User: How does an antibody grip a surface where long, charged side chains lie among small hydrophobic patches? Burying a charge is costly unless something replaces the water around it. My target is the ATP-cone domain of the transcriptional repressor NrdR from Pelotomaculum thermopropionicum.

Target sequence: LIVVKKDGRREAFHRQKLLQGLIKACQKRPVSTEKLEAIVDGIERELRQTMEPEIKSQYIGELVMERLRKLDEVAYVRFASVYREFRDAES

Starting antibody Fv: VH: QVQLQESGPGLVKPSQTLSLTCSFSGFSVSPSSMEFGWIRQPSGKGLEWLAHIIRDDYKYYNPSLKSRLTISKDTSKNQVSLKITSVTAADTAVYFCARARFEINGYDSWGQGTLVTVSS VL: DIQMTQSTSSLSASVGDRVTITCRASQSIYQVLNWYQQKPGKAVKLLIYWADNLHSGVPSRFSGSGSGTDYTLTISSLQQEDFATYFCQQDFSEAETFGQGTKLEIK

Predicted structure:
């Protein structure tokens, strides 16, 4: 599974990079690490089910923001402000 | 570059309430998006975290002191405050306020500190 | 509470030395660890955040590393101005905690 960055660069999907972003967004939030790992697993599963060989990093960011908004509104805002690659209408 | 300045009473008697104010200025982002913490340091000792307040007014306190601490933020006055009730000599320390941002982890701006002495 | 232990309270070294300061957490903190420098008469300064990210304006001779429970701050070539006390801090849990500090003294 290949991630295409906003500037056109390509890299393999790394679950640890995604998990690290979620941990940063959820600092001082009542969200367990196990829950964040489950979110990463769910997103990875969804991306692989699209059958697409390449996925835009913006799409991954949208999936993250969708889950964070349902999980914790403050974490959602933090992720949006840290992860500037995505268009962010909620800021 | 954000600047922080602590203001406190200097001397407080045992059993009274210690009130501290931190004024902040020189910022380029909205004050409502900034987070603040209070940290103290007794003479010759290490740093002890006291409290943290985030942008939507959620508050976190050192568990061993929680019943005595109140942190608040007034963005209209560019101030963060800390109250410690029922002080004892163990509360004698230099008190620092510090700012944290969303974009980085940690306190990236600190005040110079204000000494508070608890003595009869 | 997550306890942070800096096993060395004081360390002597010479200008030009490579210096390593260690910090151990009582449980895994997922690299949510910061390093600070404190000098008398100066504001406390953030050096490293998220275990290994150099904060803006900090000299490149400073670096951080570690994962799980064990973390280090390294100064690759010690300078005269690096005489200070260094603190680690975990910010993974709701209750933030600092290590006891390591005072770096110039021989």
């Amino acid at each position: 599974l290949i991630v295409v960055k906003k500037d056109g660069r390509r890299e393999a999907f790394h679950r640890q990079k995604l998990l690290q972003g979620l941990i940063k967004a959820c600092q001082k939030r009542p969200v367990s690490t196990e829950k964040l790992e489950a979110i990463v697993d769910g997103i990875e599963r969804e991306l692989r089910q699209t059958m697409e060989p390449e996925i835009k990093s913006q799409y991954i960011g949208e999936l993250v923001m969708e889950r964070l908004r349902k999980l914790d509104e403050v974490a959602y805002v933090r992720f949006a402000s840290v992860y500037r690659e995505f268009r962010d209408a909620e800021s | 570059q954000v600047q922080l300045q602590e203001s406190g009473p200097g001397l407080v008697k045992p059993s009274q309430t210690l009130s501290l104010t931190c004024s902040f200025s020189g910022f380029s982002v909205s004050p409502s998006s900034m987070e603040f913490g209070w940290i103290r340091q007794p003479s010759g000792k290490g740093l002890e975290w006291l409290a943290h307040i985030i942008r939507d007014d959620y508050k976190y306190y050192n568990p061993s002191l929680k019943s005595r601490l109140t942190i608040s933020k007034d963005t209209s006055k560019n101030q963060v405050s800390l109250k410690i009730t029922s002080v004892t000599a163990a509360d004698t320390a230099v008190y620092f306020c510090a700012r944290a941002r969303f974009e980085i982890n940690g306190y990236d701006s600190w005040g110079q500190g204000t000494l508070v002495t608890v003595s009869s | 509470d997550i306890q942070m232990t800096q096993s060395t309270s004081s360390l002597s070294a010479s200008v030009g030395d490579r210096v390593t300061i260690t910090c151990r957490a009582s449980q895994s903190i997922y690299q949510v660890l910061n390093w600070y420098q404190q000098k008398p008469g100066k504001a406390v300064k953030l050096l490293i955040y998220w275990a290994d990210n150099l904060h803006s304006g900090v000299p490149s001779r400073f670096s951080g590393s570690g994962s799980g429970t064990d973390y280090t701050l390294t100064i690759s070539s010690l300078q005269q101005e690096d005489f200070a006390t260094y603190f680690c801090q975990q910010d993974f849990s709701e209750a933030e905690t600092f290590g006891q500090g390591t005072k770096l003294e110039i021989k």

Expert: The site spans helices and a loop running from Q27 to P30. Binder residues carry HC for heavy chain or LC for light chain, and unprefixed residues belong to the target. Numbering is sequential along each chain and follows no antibody scheme. Every structure and binding effect here is computed, not measured. Each mutant is compared with the incumbent, the best design so far.

User: HC E35, in CDR-H1, forms a salt bridge with R78. What does HC E35Q do?

Expert: It is predicted to weaken binding, so the glutamate stays. The mutant cannot be placed reliably on the target, leaving its contacts unknown. Glutamine is similar in size but neutral, which suggests that the charge facing R78 matters.

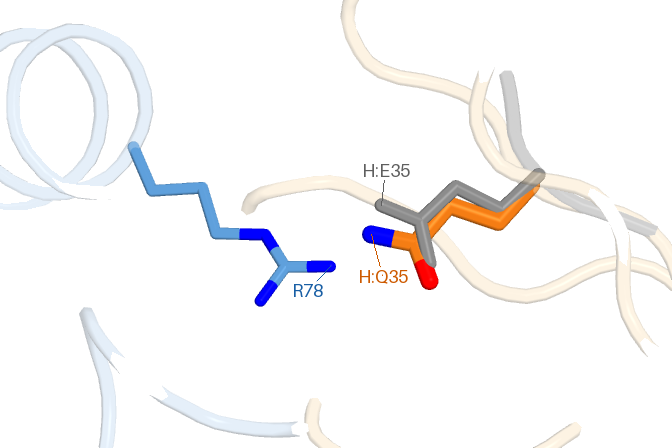
HC E35Q is overlaid on the earlier design's pose near R78, with the old side chain gray, the new one orange and target residues blue. In every panel, a dashed line is a polar contact in that particular model; only those that persist from model to model count as bonds in the text.

User: LC Y30, in CDR-L1, rests against I23 and T33. What about LC Y30R?

Expert: Predicted binding is about the same, and the incumbent stands. Arginine keeps T33 but loses I23, while HC I54 gains contact with V74 and HC F102 with K24 and A25. These changes may offset one another.

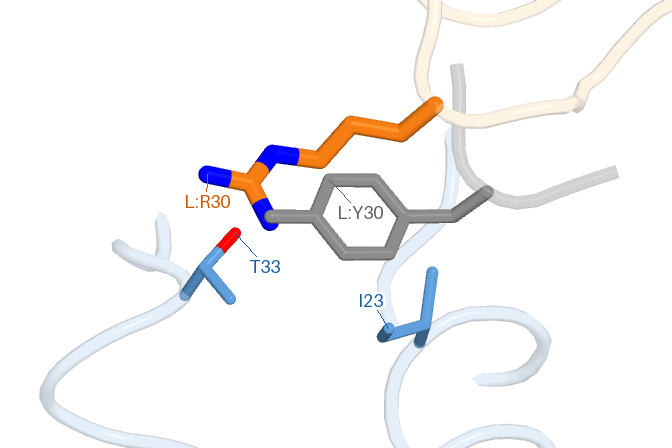
LC Y30R is shown with target I23 and T33.

User: LC F92, in CDR-L3, only grazes T33. How does LC F92L fare?

Expert: This substitution is expected to help, and the mutant becomes the incumbent. Leucine packs against T33, and its backbone hydrogen-bonds to the backbone of K28. HC F102 also picks up K24 and A25. The smaller side chain probably lets CDR-L3 settle closer to the target loop.

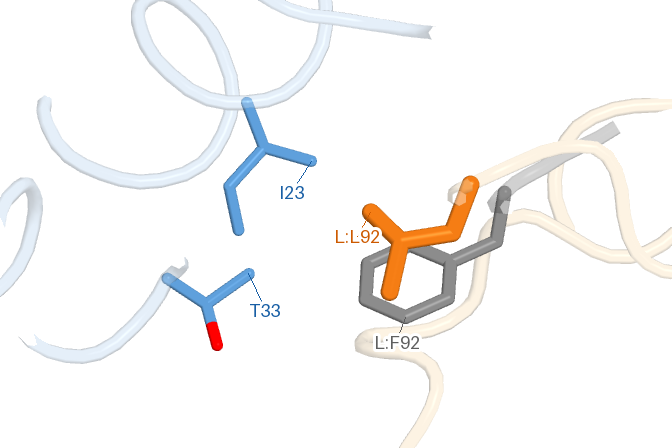
LC F92L is shown with target I23 and T33.

User: HC I54, in CDR-H2, makes marginal contact with R78. What happens with HC I54Y?

Expert: It is expected to hurt, so isoleucine remains. No dependable bound arrangement emerges. The ring may be too bulky here, but there are no contacts to confirm that.

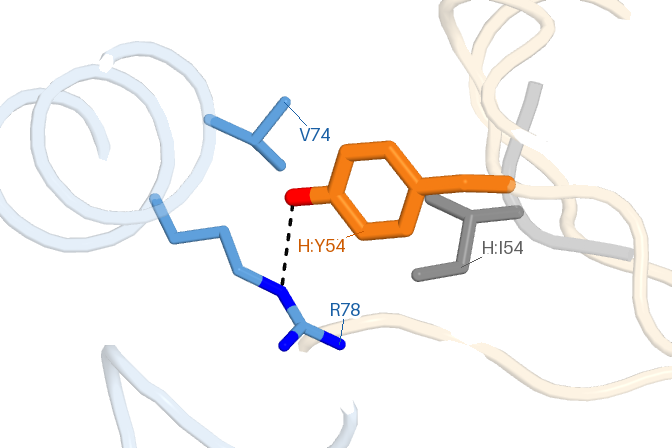
HC I54Y is shown with target V74 and R78.

User: HC Y60, also in CDR-H2, lies against K28 and hydrogen-bonds to its backbone and to R29. And HC Y60N?

Expert: It is predicted to strengthen binding and is carried forward. Asparagine keeps only the bond to the K28 backbone. Elsewhere, LC W50 gains packing with Q27, LC D91 with K28 and LC E94 with R29, while LC E96 loses its packing with K28. A compact amide seems to supply the useful bond while letting the light chain fit more closely.

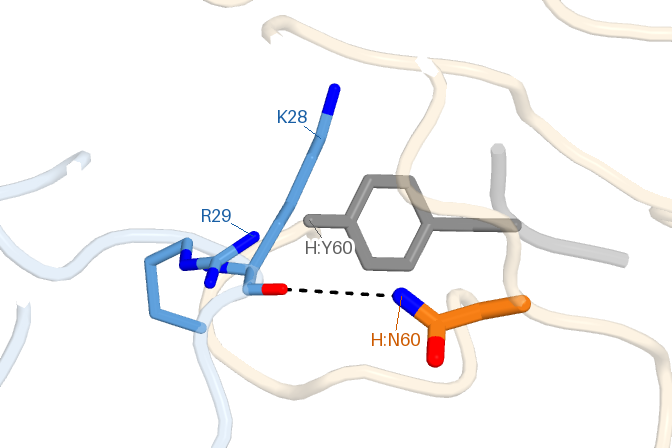
HC Y60N is shown with target K28 and R29.

User: Nearby, HC Y58 leans on R29 and P30. What follows from HC Y58I?

Expert: Little change in binding is predicted, so the substitution is not kept. Isoleucine touches R29 and V74, but HC N60 loses its bond to K28, HC R55 its contact with V74, and LC W50 its packing with Q27. The new hydrophobic contact may merely compensate.

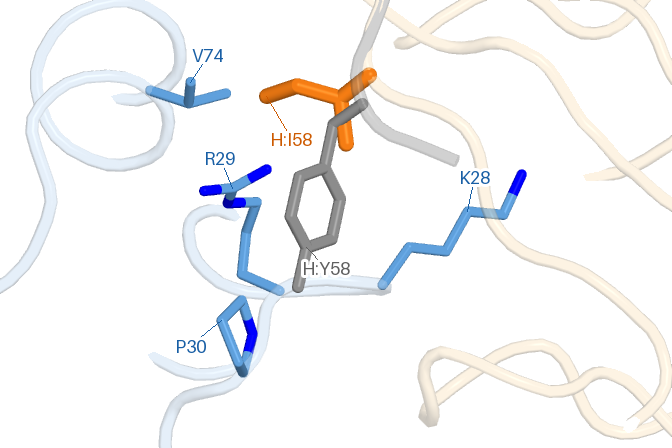
HC Y58I is shown with target K28, R29, P30 and V74.

User: In the incumbent, LC Y30 touches L19, I23 and T33 and hydrogen-bonds to E37. What does LC Y30I do?

Expert: Binding is predicted to weaken, and tyrosine stays. Isoleucine retains I23 and T33 but loses L19 and E37. Packing of LC W50 with Q27 and LC L92 with T33 also disappears. The likely problem is a shorter side chain with no polar tip for E37.

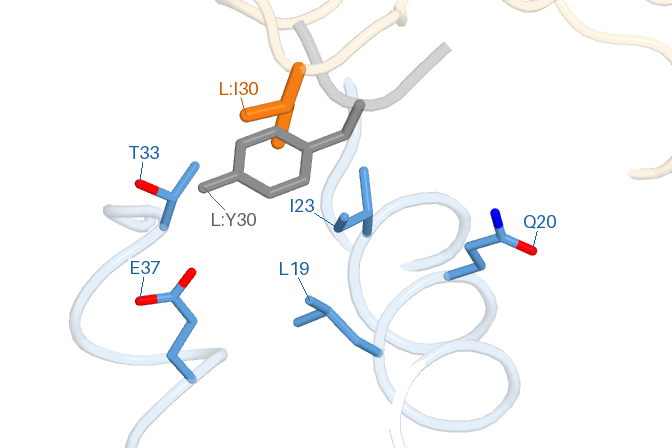
LC Y30I is shown with target L19, I23, T33 and E37.

User: HC R55, in CDR-H2, sits against V74. What about HC R55W?

Expert: Tryptophan is expected to help, giving a new incumbent. It still touches V74, while HC D56 gains a salt bridge with R29 and LC E96 regains packing with K28. An aromatic ring plausibly suits valine better, and removing a positive charge may favor the approach to this basic surface.

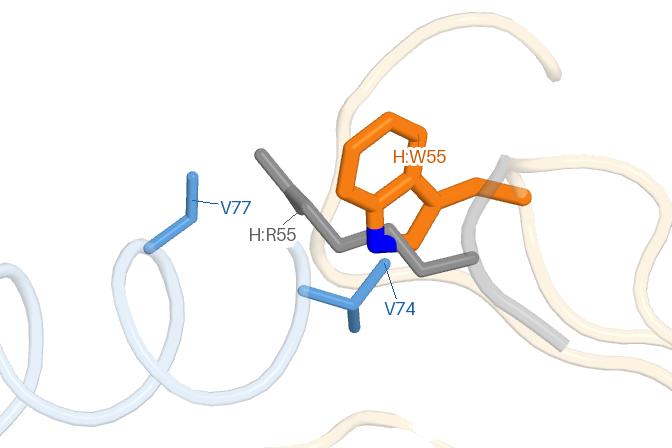
HC R55W is shown with target V74 and V77.

User: HC I54 now contacts K28. How does HC I54Y behave in this setting?

Expert: It is predicted to weaken binding sharply and is discarded. Tyrosine hydrogen-bonds to the backbones of Q27 and K28 and touches K28, R29 and V74, but LC E96 loses its salt bridge with K28. The ring apparently intrudes on a charge pair worth more than the added contacts.

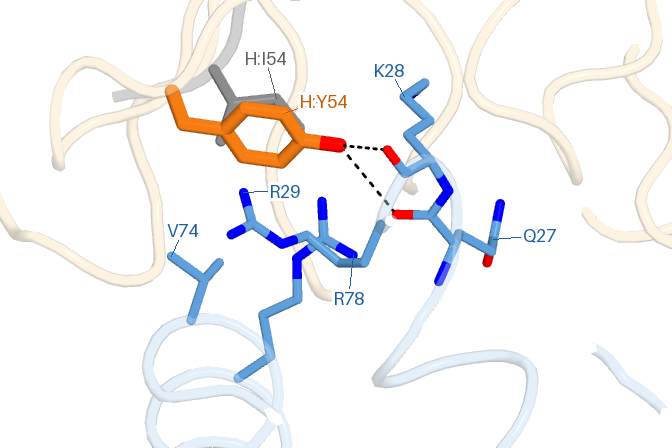
HC I54Y is shown with target Q27, K28, R29 and V74.

User: HC F102, in CDR-H3, lies against K24, R78 and V82. What is the effect of HC F102Q?

Expert: The prediction is essentially unchanged, so phenylalanine remains. Glutamine keeps only R78. The contacts do not explain why losing the others costs so little.

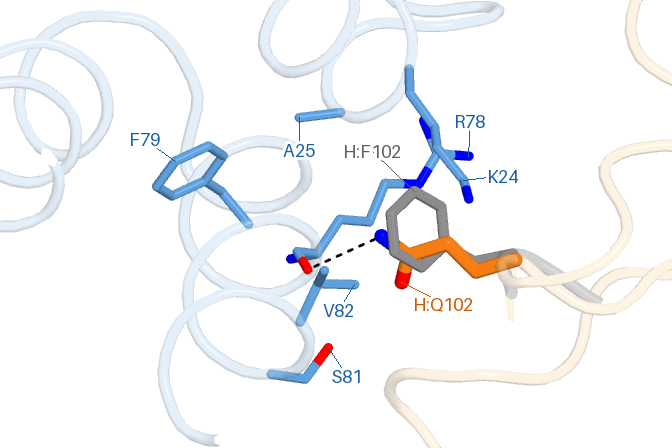
HC F102Q is shown with target residues including K24, R78 and V82.

User: LC S93, in CDR-L3, just brushes K28. And LC S93G?

Expert: It is expected neither to help nor to hurt, and serine stays. Glycine has the same glancing contact, suggesting that the hydroxyl contributes little.

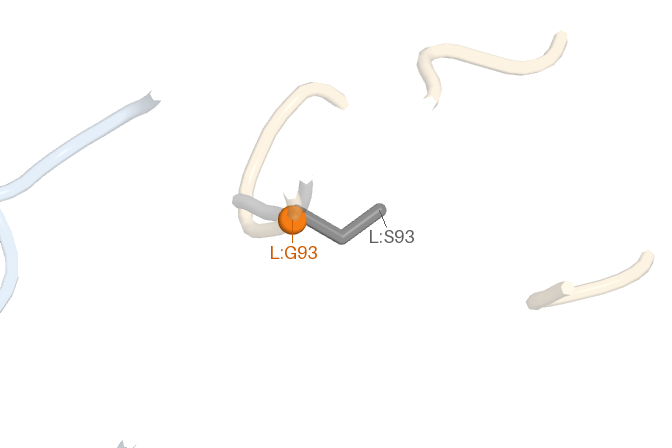
LC S93G is shown with no target residue close enough to draw.

User: LC D52, in CDR-L2, has no consistent contact with the target. What does LC D52N do?

Expert: Predicted binding holds level, and the incumbent is retained. Asparagine makes no lasting contact either, so this charge is probably too remote to matter much.

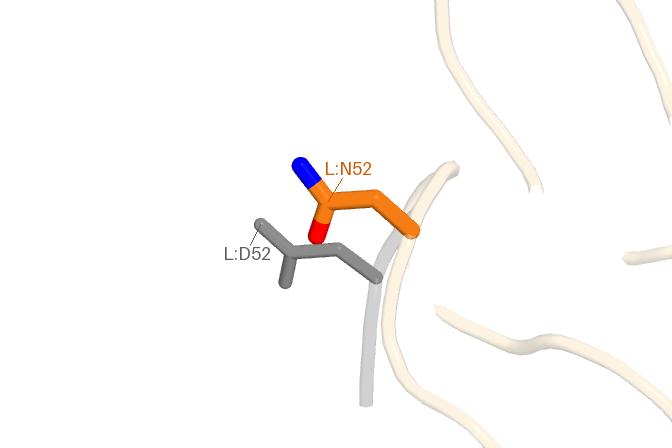
LC D52N is shown with no target residue within drawing range.

User: With LC Y30 touching L19, I23 and T33 and bonded to E37, how does LC Y30R compare now?

Expert: Again no clear change is predicted, and tyrosine stays. Arginine touches I23, forms a salt bridge with E37 and hydrogen-bonds through its backbone to Q20. However, packing is lost between LC D91 and K28, LC L92 and T33, and LC E94 and R29. Unlike isoleucine, arginine has length and a polar end, which may let it break even.

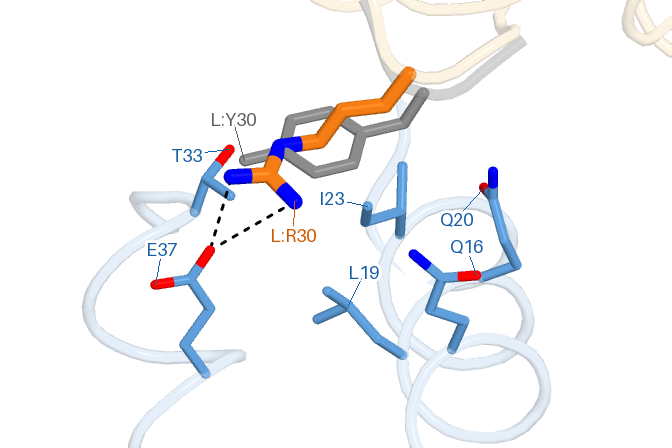
LC Y30R is shown with target residues including Q20, I23 and E37.

User: HC Y58 still rests on R29 and P30. What happens with HC Y58S?

Expert: Serine is predicted to strengthen binding, and this mutant takes over as incumbent. It hydrogen-bonds to R29. In CDR-H3, HC N105 gains a bond to the K24 backbone and another from its own backbone to K28. HC I54 shifts from K28 to V74, and HC D56 loses its salt bridge with R29. Since isoleucine makes no difference here, the benefit may come from being both small and polar.

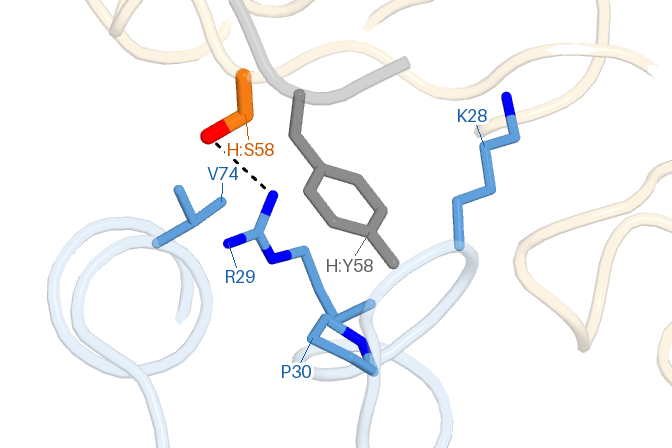
HC Y58S is shown with target K28, R29, P30 and V74.

User: LC E94, in CDR-L3, also touches R29 and P30. What about LC E94Q?

Expert: Binding is expected to stay much the same, so glutamate is kept. Glutamine makes the same contacts, which suggests that shape matters more than charge here, despite the neighboring arginine.

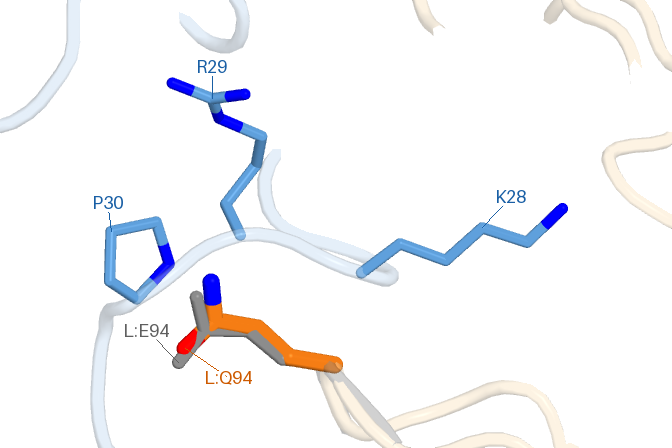
LC E94Q is shown with target K28, R29 and P30.

User: In the same loop, LC D91 hydrogen-bonds to Q27 through both backbone and side chain, and lies against K28. How does LC D91M fare?

Expert: The substitution is expected to hurt and is dropped. Methionine keeps the backbone bond and the K28 contact but loses the side-chain bond. HC N105 trades its bonds to K24 and K28 for packing with K24, and LC Y30 loses L19. Aspartate probably supports a polar network that methionine cannot.

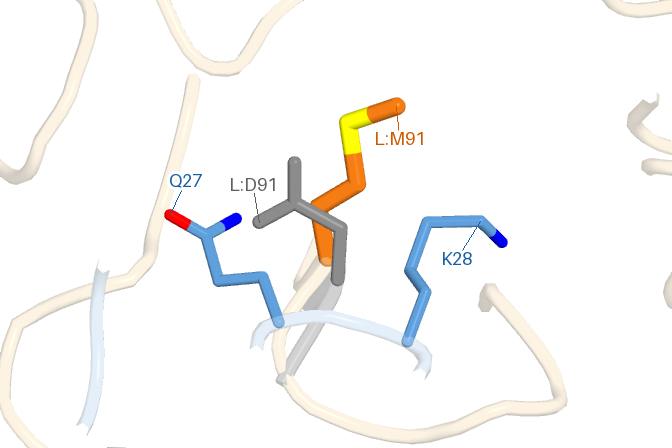
LC D91M is shown with target Q27 and K28.

User: LC E96, also in CDR-L3, packs against K28 and forms a salt bridge with it. What does LC E96W do?

Expert: It is predicted to weaken binding greatly, so the incumbent stands. Tryptophan still touches K28, but the salt bridge is gone, along with the bonds from HC N60 to K28 and from HC N105 to K24 and K28. The ring likely crowds the lysine while depriving it of a countercharge.

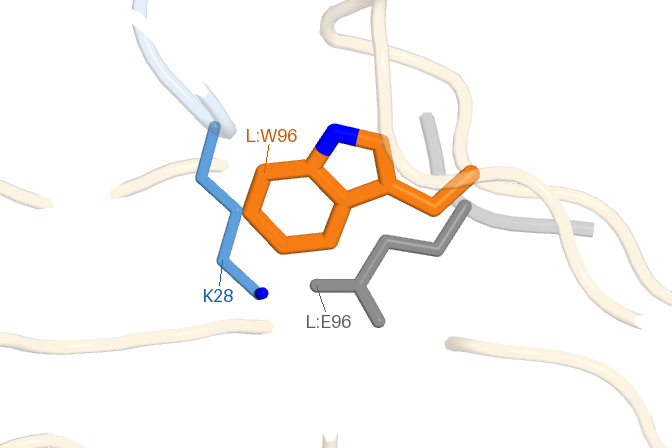
LC E96W is shown with target K28.

User: Which design comes out best overall?

Expert: It is the one carrying LC F92L + HC Y60N + HC R55W + HC Y58S, which is predicted to bind far more strongly than the starting Fv.

Final sequence: VH: QVQLQESGPGLVKPSQTLSLTCSFSGFSVSPSSMEFGWIRQPSGKGLEWLAHIIWDDSKNYNPSLKSRLTISKDTSKNQVSLKITSVTAADTAVYFCARARFEINGYDSWGQGTLVTVSS VL: DIQMTQSTSSLSASVGDRVTITCRASQSIYQVLNWYQQKPGKAVKLLIYWADNLHSGVPSRFSGSGSGTDYTLTISSLQQEDFATYFCQQDLSEAETFGQGTKLEIK

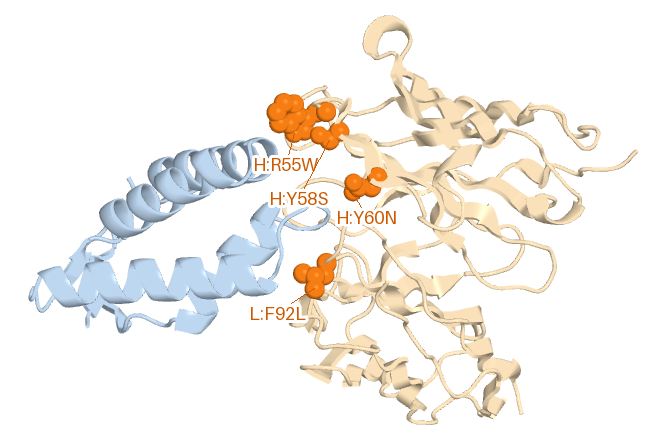
The whole final complex has the target in pale blue, the binder in pale orange and side chains that differ from the start as orange spheres.

User: What does this target want from a binder?

Expert: The predictions favor a close polar fit around the target loop. That means an acid at LC E96 for K28, a short hydrogen-bond acceptor at LC D91 for Q27, and small polar residues at HC N60 and HC S58 for the K28 backbone and R29. HC N105 and the backbone of the compact LC L92 extend this network, and a further acid, HC E35, pairs with R78.

On the helices, they favor hydrophobic packing. HC I54 meets V74, HC W55 ends up against V77, and LC W50 spans Q20, I23, K24 and Q27, though no mutant tests that last residue. LC position 30 suits a long side chain with a polar tip, either tyrosine or arginine. HC F102, LC D52, LC S93 and LC E94 tolerate the substitutions tried.

The predictions argue against neutralizing HC E35, shortening LC Y30 to isoleucine, putting tyrosine at HC position 54, or replacing LC D91 or LC E96 with hydrophobic residues. Both of the largest predicted losses come with added bulk beside K28 and the loss of its salt bridge.